Scientist: An aspartate on a helix, flanked by a phenylalanine and close to an arginine, marks the site on our target, an alphaproteobacterial 5'-methylthioadenosine phosphorylase.

The target sequence is: MKRLIFALAATLTTGTAAADGFVMGAGRWTCEQVLTIAAQAEGSEFEQLAGWLMGFWSHATFQRETRFIDIVEDVGGRGIFDATMGECQRAPGDTQLYIVSRSMIENTK

The starting binder, a nanobody, is: QVQLVESGGGLVQAGGSLRLACIASGRTYTIYAMAWFRQAPGKEREFVAAINIVWGDTYYGESVKGRFTISRDNAKNTVYLQMNRLKPEDTAVYFCAARGYNENDDLGPEDFDFWGQGTQVTVSS

Here is the predicted structure of the unmutated complex.
């Protein structure tokens, strides 16, 4: 069985610095694209956007303190979606969604 | 920028119906909610109805609840106000308004960024 470690080693070389993160799916979309998709309010791209955001924030709750978890529970997926669109409206249109999302998570205390 | 154009106003007898439309153009992808307000002569602008165009939630002023229905067609960037069982008290200029995403869910006139020029509705007794 090829181990997950060997698959990750394809991104690392001996004697190099730490590996960077890798973003898949809607997180690579730009704020301009994300706002356009949100305005459709339906369809597979809208569902992919919402699912990506909920998944990304769900993962963050496993790495953060109880206060952060409580905030995410209180805000909910719909609230996170709406807040993210608000941040995208203020960001340059070519800013990628994951950048906005990481910043929001970092600033949530 | 967002432009809003209302249509469908007119003269109608009490008990009758009218359907207003508001077509949005420009940077419509920035719109989160749309609303109707009305203003009778000598009165302050009054909230009539609102719709969240992303999630579909609707809100109504007490004086129109059960008689008016707000709806959306996102493909056409259009919001409709179906006005049934009209009363002389419904006589006013009806304004379409739109707002973007923000942290406030209030529905006062100050919470809306874009406004149409208005359409007259006159209900005769």
């Amino acid at each position: 069985m090829k181990r997950l470690i060997f698959a990750l080693a394809a991104t690392l070389t001996t004697g190099t610095a730490a590996a960077d993160g890798f973003v898949m799916g809607a997180g690579r979309w730009t704020c301009e694209q994300v706002l356009t998709i949100a305005a459709q309010a339906e369809g597979s791209e809208f569902e992919q956007l919402a699912g990506w955001l909920m998944g990304f924030w769900s993962h963050a709750t496993f790495q953060r303190e109880t206060r952060f978890i409580d905030i995410v529970e209180d805000v909910g997926g719909r609230g996170i979606f709406d807040a993210t669109m608000g941040e995208c409206q203020r960001a340059p249109g070519d800013t990628q969604l994951y950048i906005v999302s990481r910043s929001m998570i970092e600033n949530t205390k | 920028q967002v432009q809003l154009v209302e249509s469908g106003g007119g003269l109608v007898q009490a008990g009758g119906s009218l359907r207003l439309a508001c077509i949005a153009s420009g940077r419509t992808y920035t719109i989160y909610a749309m609303a109707w307000f009305r203003q009778a002569p000598g009165k302050e602008r009054e909230f009539v109805a609102a719709i969240n165009i992303v999630w579909g939630d609707t809100y109504y002023g007490e004086s129109v609840k059960g008689r008016f229905t707000i709806s959306r067609d996102n493909a056409k960037n259009t919001v409709y106000l179906q006005m049934n069982r009209l009363k002389p008290e419904d006589t006013a200029v009806y304004f379409c308004a739109a707002r973007g995403y923000n942290e406030n869910d209030d529905l006062g006139p100050e919470d809306f960024d874009f406004w149409g020029q208005g359409t007259q509705v006159t209900v005769s007794s």

Numbering runs sequentially along each chain. How do they meet?

Colleague: All structures and binding effects here are computed predictions, not measurements. In the binder's CDR1, Tyr29 touches target Leu35, Thr30 target Gln89, and Tyr32 target Asp82. From CDR2, Val54 and Trp55 reach the target patch around Phe46, and Asp57 pairs with target Arg78. CDR3's Tyr101 lies along the helix bearing Gln89. Each variant is compared with the reference, the best design so far.

Scientist: Take p.Tyr29Met with p.Ala33Ile. Tyr29 rests on target Leu35, while Ala33 has no steady contact. Where does this variant land relative to the starting design?

Colleague: Above it in the predictions, so it becomes the reference. Met29 still meets Leu35, Ile33 makes no lasting contact, and Thr30 loses its backbone hydrogen bond to target Gln89. Flexible, nonpolar methionine may suit leucine, but either substitution could be responsible.

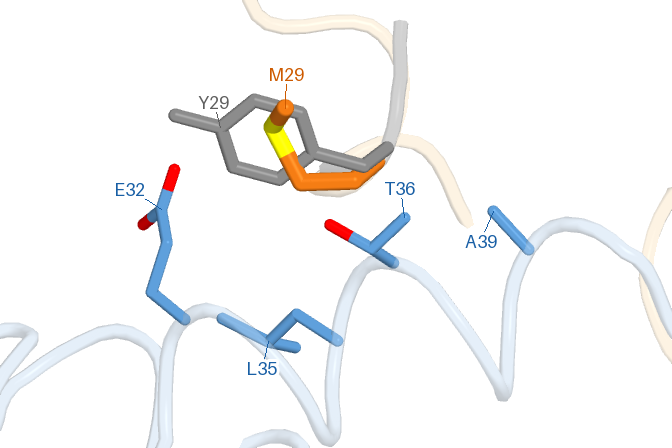
p.Tyr29Met near Glu32, Leu35, Thr36 and Ala39, with the old side chain gray, the new one orange and target residues blue. In every panel, a dashed line is a polar contact in that particular model; the text goes by what most predictions agree on, which may be fewer bonds.

Scientist: Consider p.Tyr32Ser with p.Tyr101Met. Tyr32 hydrogen-bonds to target Asp82. Tyr101 covers target Leu35, Asp82, Met85, Gly86 and Gln89, bonding to the last through backbone. Is predicted binding weaker or stronger?

Colleague: Much weaker, with no reliable pose. Removing two rings probably strips away too much contact surface, though their shares are unknown.

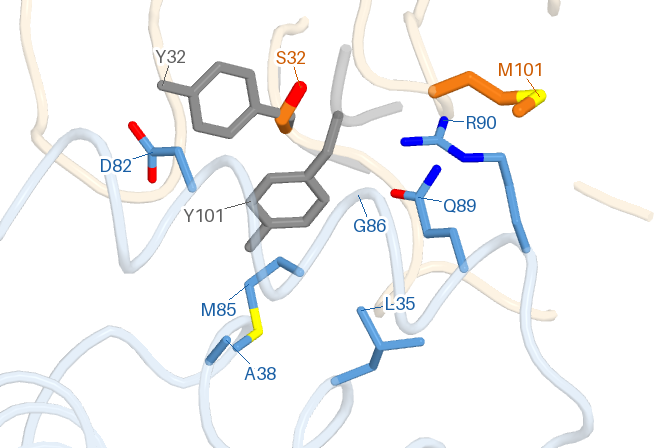
p.Tyr32Ser and p.Tyr101Met overlaid on the reference pose, near target Asp82, Met85 and Gln89.

Scientist: In CDR2, Asn52 just grazes target Arg78. Is complex formation predicted to be favoured or disfavoured by p.Asn52Thr?

Colleague: Favoured, and Thr52 is carried forward. It has no steady target contact, and both Tyr32's hydrogen bond and Trp55's packing with target Asp82 disappear. The contacts don't explain the gain; branched threonine may help shape the loop.

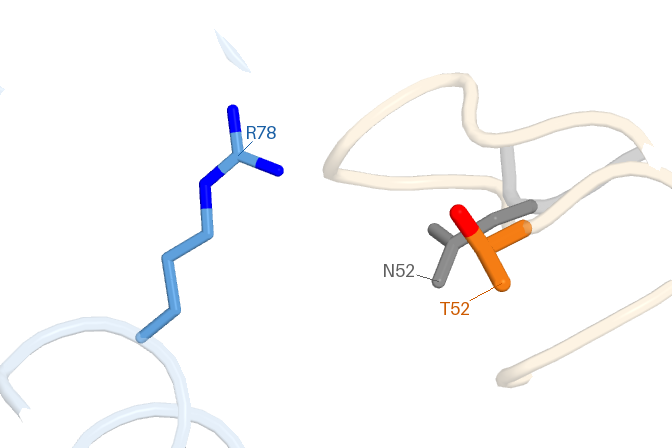
p.Asn52Thr beside target Arg78.

Scientist: Now p.Val54Phe with p.Asn102Glu. Val54 leans on target Phe46, and CDR3's Asn102 has no stable partner. Where does this land against the reference?

Colleague: Far below, by prediction. Phe54 trades Phe46 for target Ala38, Phe81 and Met85, while Glu102 finds no partner. Tyr32 regains its bond to Asp82. Tyr101 picks up target Ala83 but loses Met85 and its bond to Gln89, suggesting that the new ring crowds it.

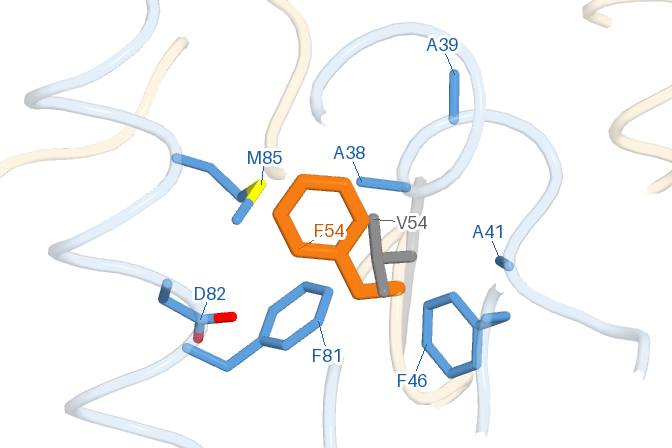
p.Val54Phe among target Ala38, Phe46, Phe81 and Met85.

Scientist: What of p.Thr30Tyr with p.Trp55Ile? Thr30 sits against target Gln89. Trp55 contacts target Phe46, Arg78 and Phe81 and hydrogen-bonds to Asp82. Weaker or stronger?

Colleague: Far weaker, the predictions say, and the pose is uncertain. Losing tryptophan's broad ring is a plausible cause, but the bulkier Tyr30 could contribute.

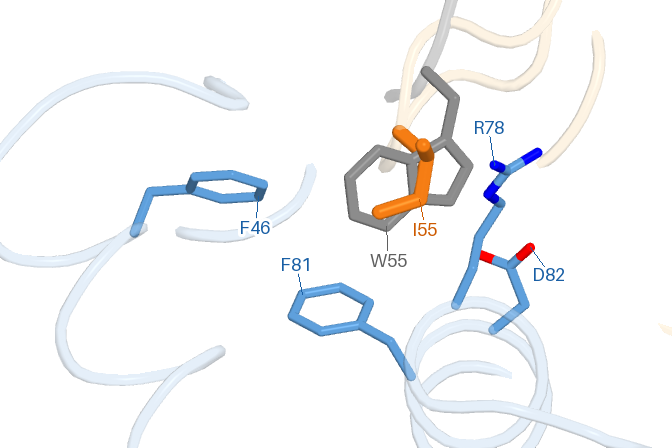
p.Trp55Ile with target Phe46, Arg78, Phe81 and Asp82.

Scientist: In CDR1, take p.Met29Arg with p.Tyr32Phe. Met29 touches target Leu35, and Tyr32 now only brushes target Asp82. Is the complex favoured or disfavoured?

Colleague: Strongly disfavoured, as modelled. Arg29 contacts Leu35 and target Thr36, and Phe32 presses on Asp82. A charge beside leucine, or a ring without a hydroxyl beside aspartate, may be the cost.

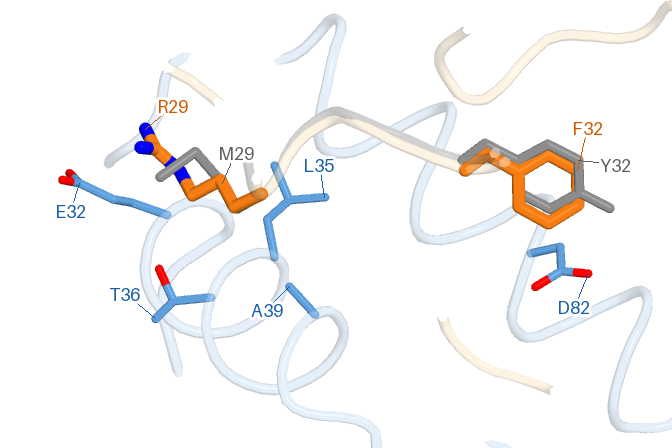
p.Met29Arg and p.Tyr32Phe near target Leu35, Thr36 and Asp82.

Scientist: And p.Val54Phe alone, replacing the valine against target Phe46? Where does it land?

Colleague: Its predicted place is far below the reference. Phe54 moves onto target Ala38, Phe81, Asp82 and Met85. Tyr32 and Tyr101 shift as they did in the paired variant, with Tyr101 again losing Met85 and the Gln89 bond. This substitution is enough to do the damage, probably through excess bulk.

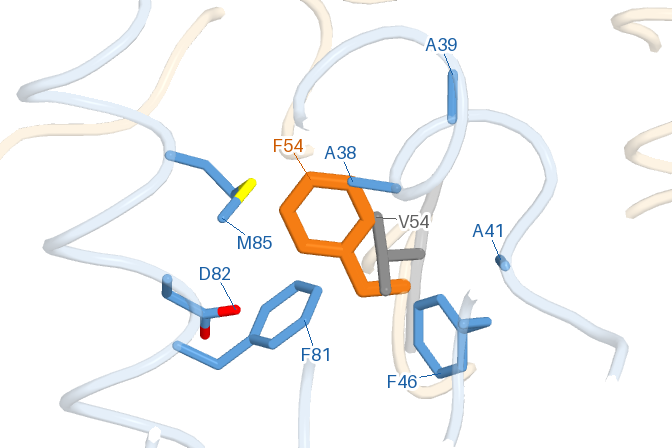
p.Val54Phe near target Ala38, Phe46, Phe81, Asp82 and Met85.

Scientist: Then p.Trp55Ile alone, at the position touching target Phe46, Arg78, Phe81 and Asp82. Weaker or stronger?

Colleague: Predicted binding is much weaker, without a dependable pose. Isoleucine is hydrophobic, but it lacks indole's flat face and hydrogen-bond donor, and this patch probably rewards those features.

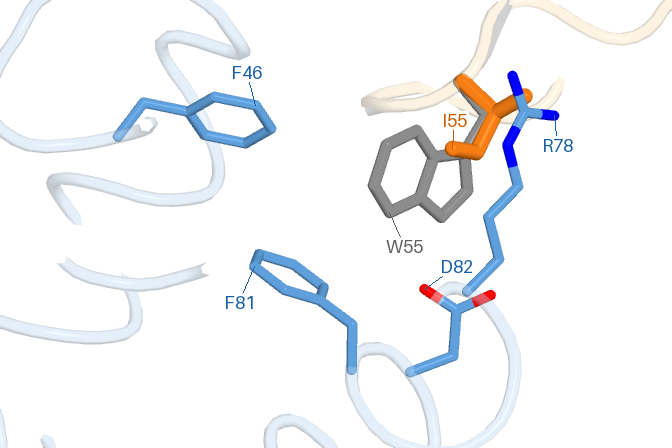
p.Trp55Ile overlaid on the reference pose, by target Phe46, Arg78, Phe81 and Asp82.

Scientist: Next, p.Val54Gly with p.Tyr101Ile. Val54 meets target Phe46, while Tyr101 lies over target Asp82, Met85 and Gly86 and bonds to Gln89. Is complex formation favoured?

Colleague: It is predicted to be heavily disfavoured, and no convincing pose emerges. Both side chains shrink, which may leave gaps in two parts of the interface.

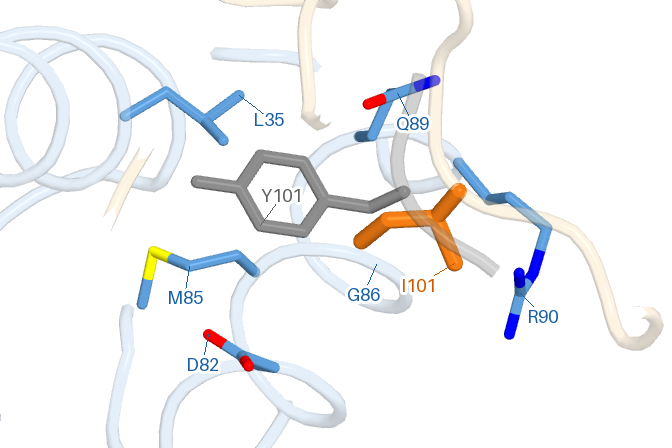
p.Tyr101Ile overlaid on the reference pose, by target Asp82, Met85, Gly86 and Gln89.

Scientist: Take p.Thr30Ser with p.Asn102Arg. Thr30 rests on target Gln89, and Asn102 has no regular contact. Above or below the reference?

Colleague: Below, in the predictions. Ser30 hardly reaches Gln89, and Arg102 engages nothing steadily. Losing threonine's methyl group may loosen the packing, though the added charge could also matter.

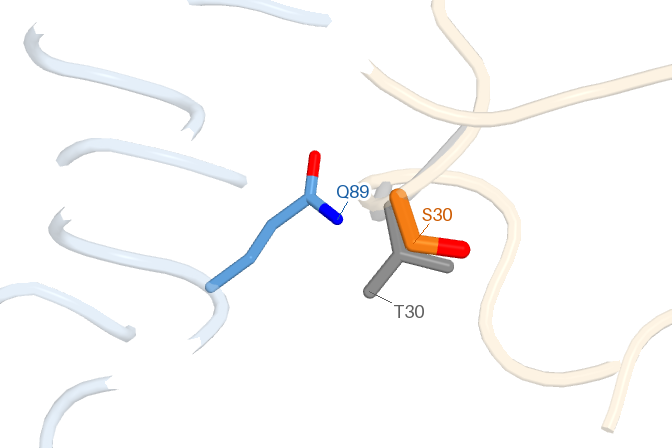
p.Thr30Ser beside target Gln89.

Scientist: With p.Trp55Tyr, another aromatic replaces the ring that meets target Phe46, Arg78, Phe81 and Asp82. Weaker or stronger?

Colleague: Much weaker by prediction, with no trustworthy placement. Being aromatic is apparently not enough. Tyrosine is narrower and holds its donor elsewhere, so it may be unable to cover the phenylalanines while bonding to Asp82.

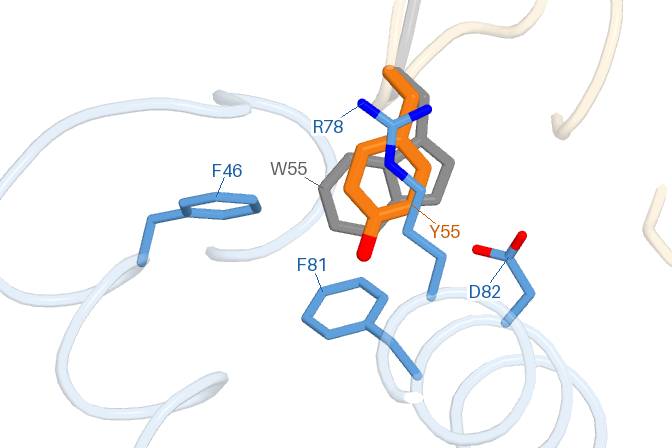
p.Trp55Tyr overlaid on the reference pose, by target Phe46, Arg78, Phe81 and Asp82.

Scientist: Does p.Thr30Ala, at the residue lying against target Gln89, favour or disfavour the complex?

Colleague: It is computed to disfavour it greatly. Ala30 makes a backbone hydrogen bond to Gln89, and Tyr32 recovers its bond to target Asp82, but the packing at position 30 is gone. That side-chain contact may be worth more than the added bonds.

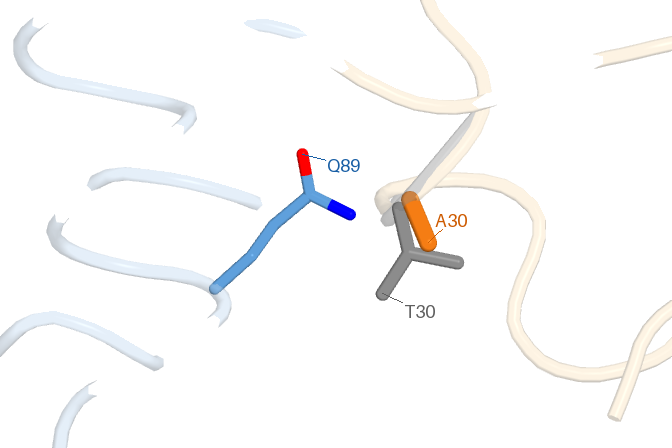
p.Thr30Ala beside target Gln89.

Scientist: In CDR3, consider p.Gly100Asn with p.Tyr101Lys. Gly100 skims target Gln89, and Tyr101 bonds to it while covering target Asp82, Met85 and Gly86. Where does this land?

Colleague: Far below the reference, with no credible pose predicted. Lysine probably cannot replace a ring lying flat on a helix, and asparagine may restrict a backbone that glycine leaves free.

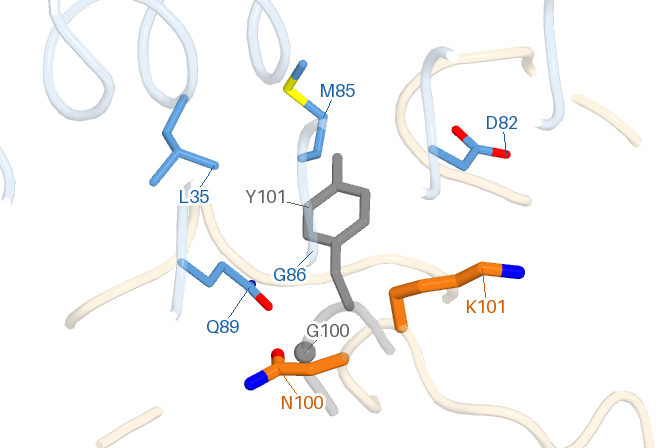
p.Gly100Asn and p.Tyr101Lys near target Asp82, Met85, Gly86 and Gln89.

Scientist: What about p.Val54Ala with p.Asp57Glu? Val54 touches target Phe46, and Asp57 forms a salt bridge with target Arg78. Weaker or stronger?

Colleague: The expected binding is far weaker, and the pose is unresolved. Alanine offers less nonpolar surface, while glutamate keeps the charge but extends it farther. Either could spoil the fit.

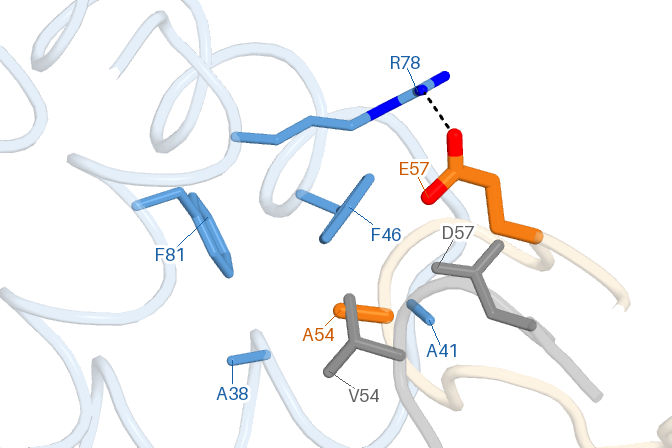
p.Val54Ala and p.Asp57Glu near target Phe46, Arg78 and Phe81.

Scientist: Now p.Thr30Asn with p.Asn102Gly. Thr30 contacts target Gln89, and Asn102 still lacks a partner. Is complex formation favoured or disfavoured?

Colleague: Favoured in the predictions, and both substitutions enter the reference. Asn30 keeps the packing against Gln89, and Gly102 lightly touches target Arg90. An amide may suit the glutamine, or glycine may let CDR3 settle, but neither is tested alone.

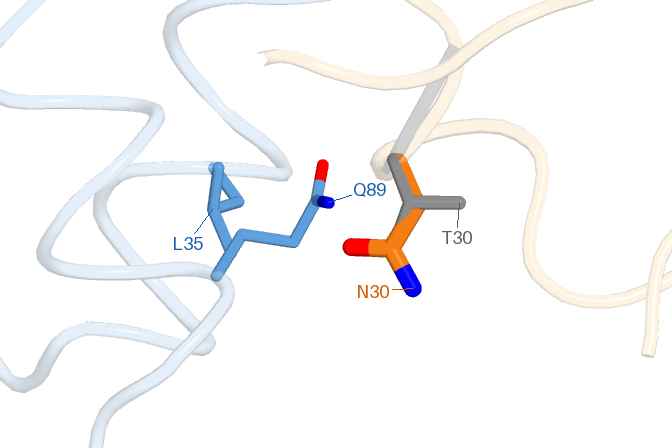
p.Thr30Asn near target Leu35 and Gln89.

Scientist: Take p.Ile53Leu with p.Gly100Asn. CDR2's Ile53 grazes target Ala39 and Ala41, and Gly100 grazes target Gln89. How does this compare with the reference?

Colleague: It is predicted to fall far below, with no settled pose. Such light contacts don't explain that. Altered branching or the loss of glycine may distort a loop.

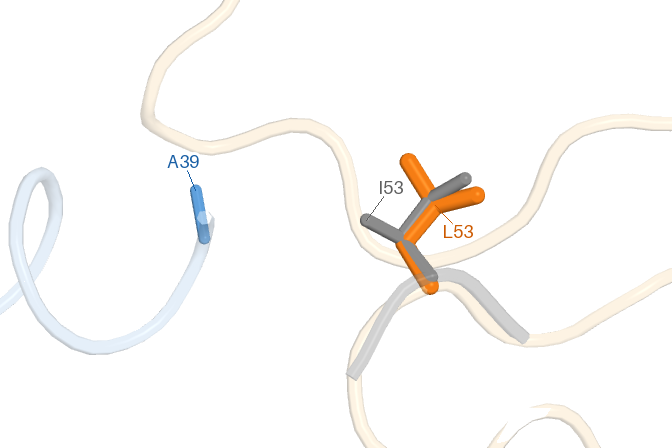
p.Ile53Leu overlaid on the reference pose, near target Ala39.

Scientist: And p.Tyr101Leu by itself? The tyrosine spans target Asp82, Met85, Gly86 and Gln89, with its backbone bond to Gln89. Weaker or stronger?

Colleague: Far weaker, as computed, and the binder cannot be placed reliably. This isolates position 101. Target Gly86 has no side chain, leaving a flat stretch that a tyrosine ring probably covers better than branched leucine.

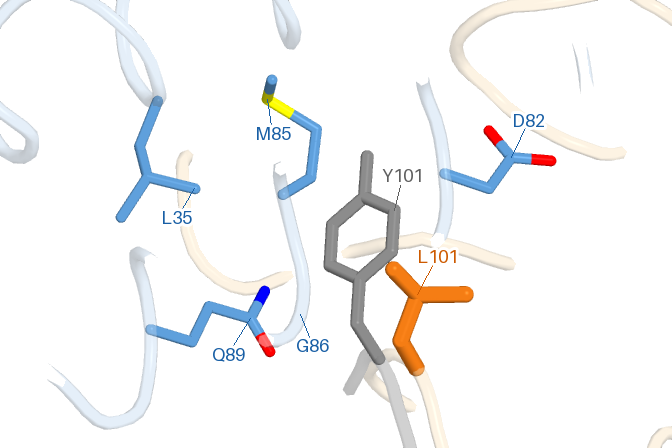
p.Tyr101Leu near target Asp82, Met85, Gly86 and Gln89.

Scientist: Then p.Gly100Ser with p.Tyr101Phe, where Gly100 brushes target Gln89 and Tyr101 has those same contacts. Is the complex favoured?

Colleague: It is strongly disfavoured in the model, again without a clear pose. The ring is retained, so tyrosine's hydroxyl, glycine's flexibility or both may matter.

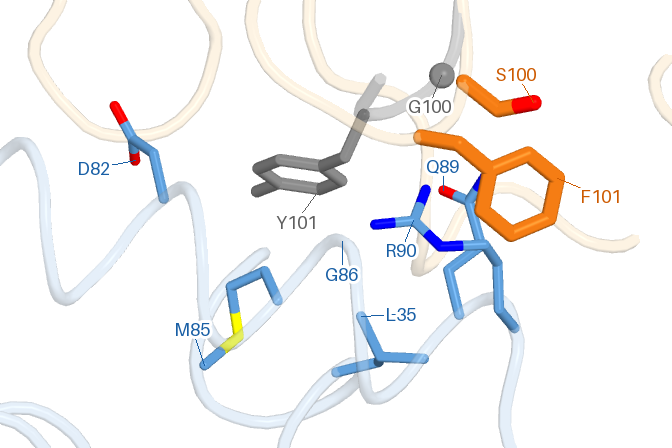
p.Gly100Ser and p.Tyr101Phe overlaid on the reference pose, by target Asp82, Met85, Gly86 and Gln89.

Scientist: Farther along CDR3 are p.Asp105Ser and p.Asp106Gly. Neither aspartate contacts the target steadily. Where does this variant land?

Colleague: Above the reference, by prediction, so both are kept. The new residues make no steady contact either, leaving the gain unexplained. Removing two negative charges might ease repulsion within this acidic loop or with the target.

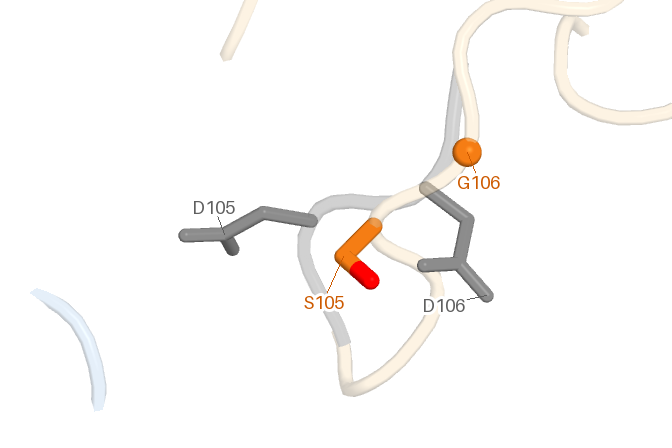
p.Asp105Ser and p.Asp106Gly, with no target residue close enough to be drawn.

Scientist: Which design is best overall?

Colleague: That last one, which is predicted to be far better than the start and has a confidently modelled interface. It carries p.Tyr29Met, p.Thr30Asn, p.Ala33Ile, p.Asn52Thr, p.Asn102Gly, p.Asp105Ser and p.Asp106Gly.

Its sequence is: QVQLVESGGGLVQAGGSLRLACIASGRTMNIYIMAWFRQAPGKEREFVAAITIVWGDTYYGESVKGRFTISRDNAKNTVYLQMNRLKPEDTAVYFCAARGYGENSGLGPEDFDFWGQGTQVTVSS

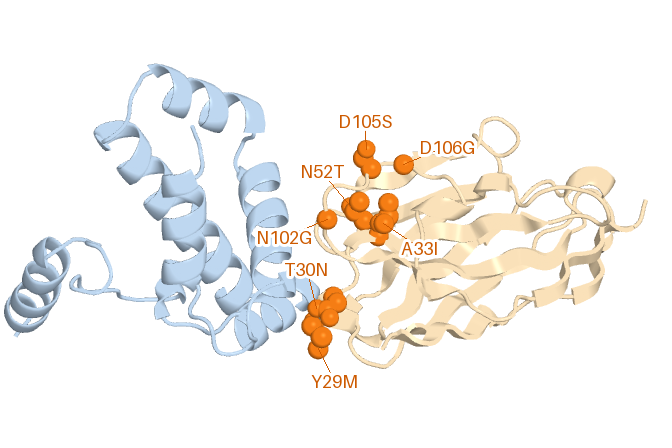
The final complex, with the target pale blue, the binder pale orange and side chains that differ from the start as orange spheres.

Scientist: So what does this target want from a binder?

Colleague: The predictions favour two aromatic anchors. Binder Trp55 covers target Phe46, Arg78 and Phe81 and hydrogen-bonds to Asp82. Binder Tyr101 lies across target Asp82, Met85, Gly86 and Gln89, with a backbone bond to Gln89.

Around them, the favoured design has compact, nonpolar Val54 against the target's phenylalanines, Met29 on target Leu35, and Asn30, polar and large enough to pack against target Gln89. Salt bridges join binder Asp57 to target Arg78 and binder Arg27 to target Glu32, and framework Asn74 hydrogen-bonds to the backbone of target Ala39.

The predictions argue against replacing either anchor, enlarging position 54 to phenylalanine or trimming position 30 to alanine. Shrinking Val54 or replacing Gly100 also looks risky, though those changes only appear in pairs. The predicted gains all come with the anchors intact, from changes at the rim or at loop positions with little direct contact.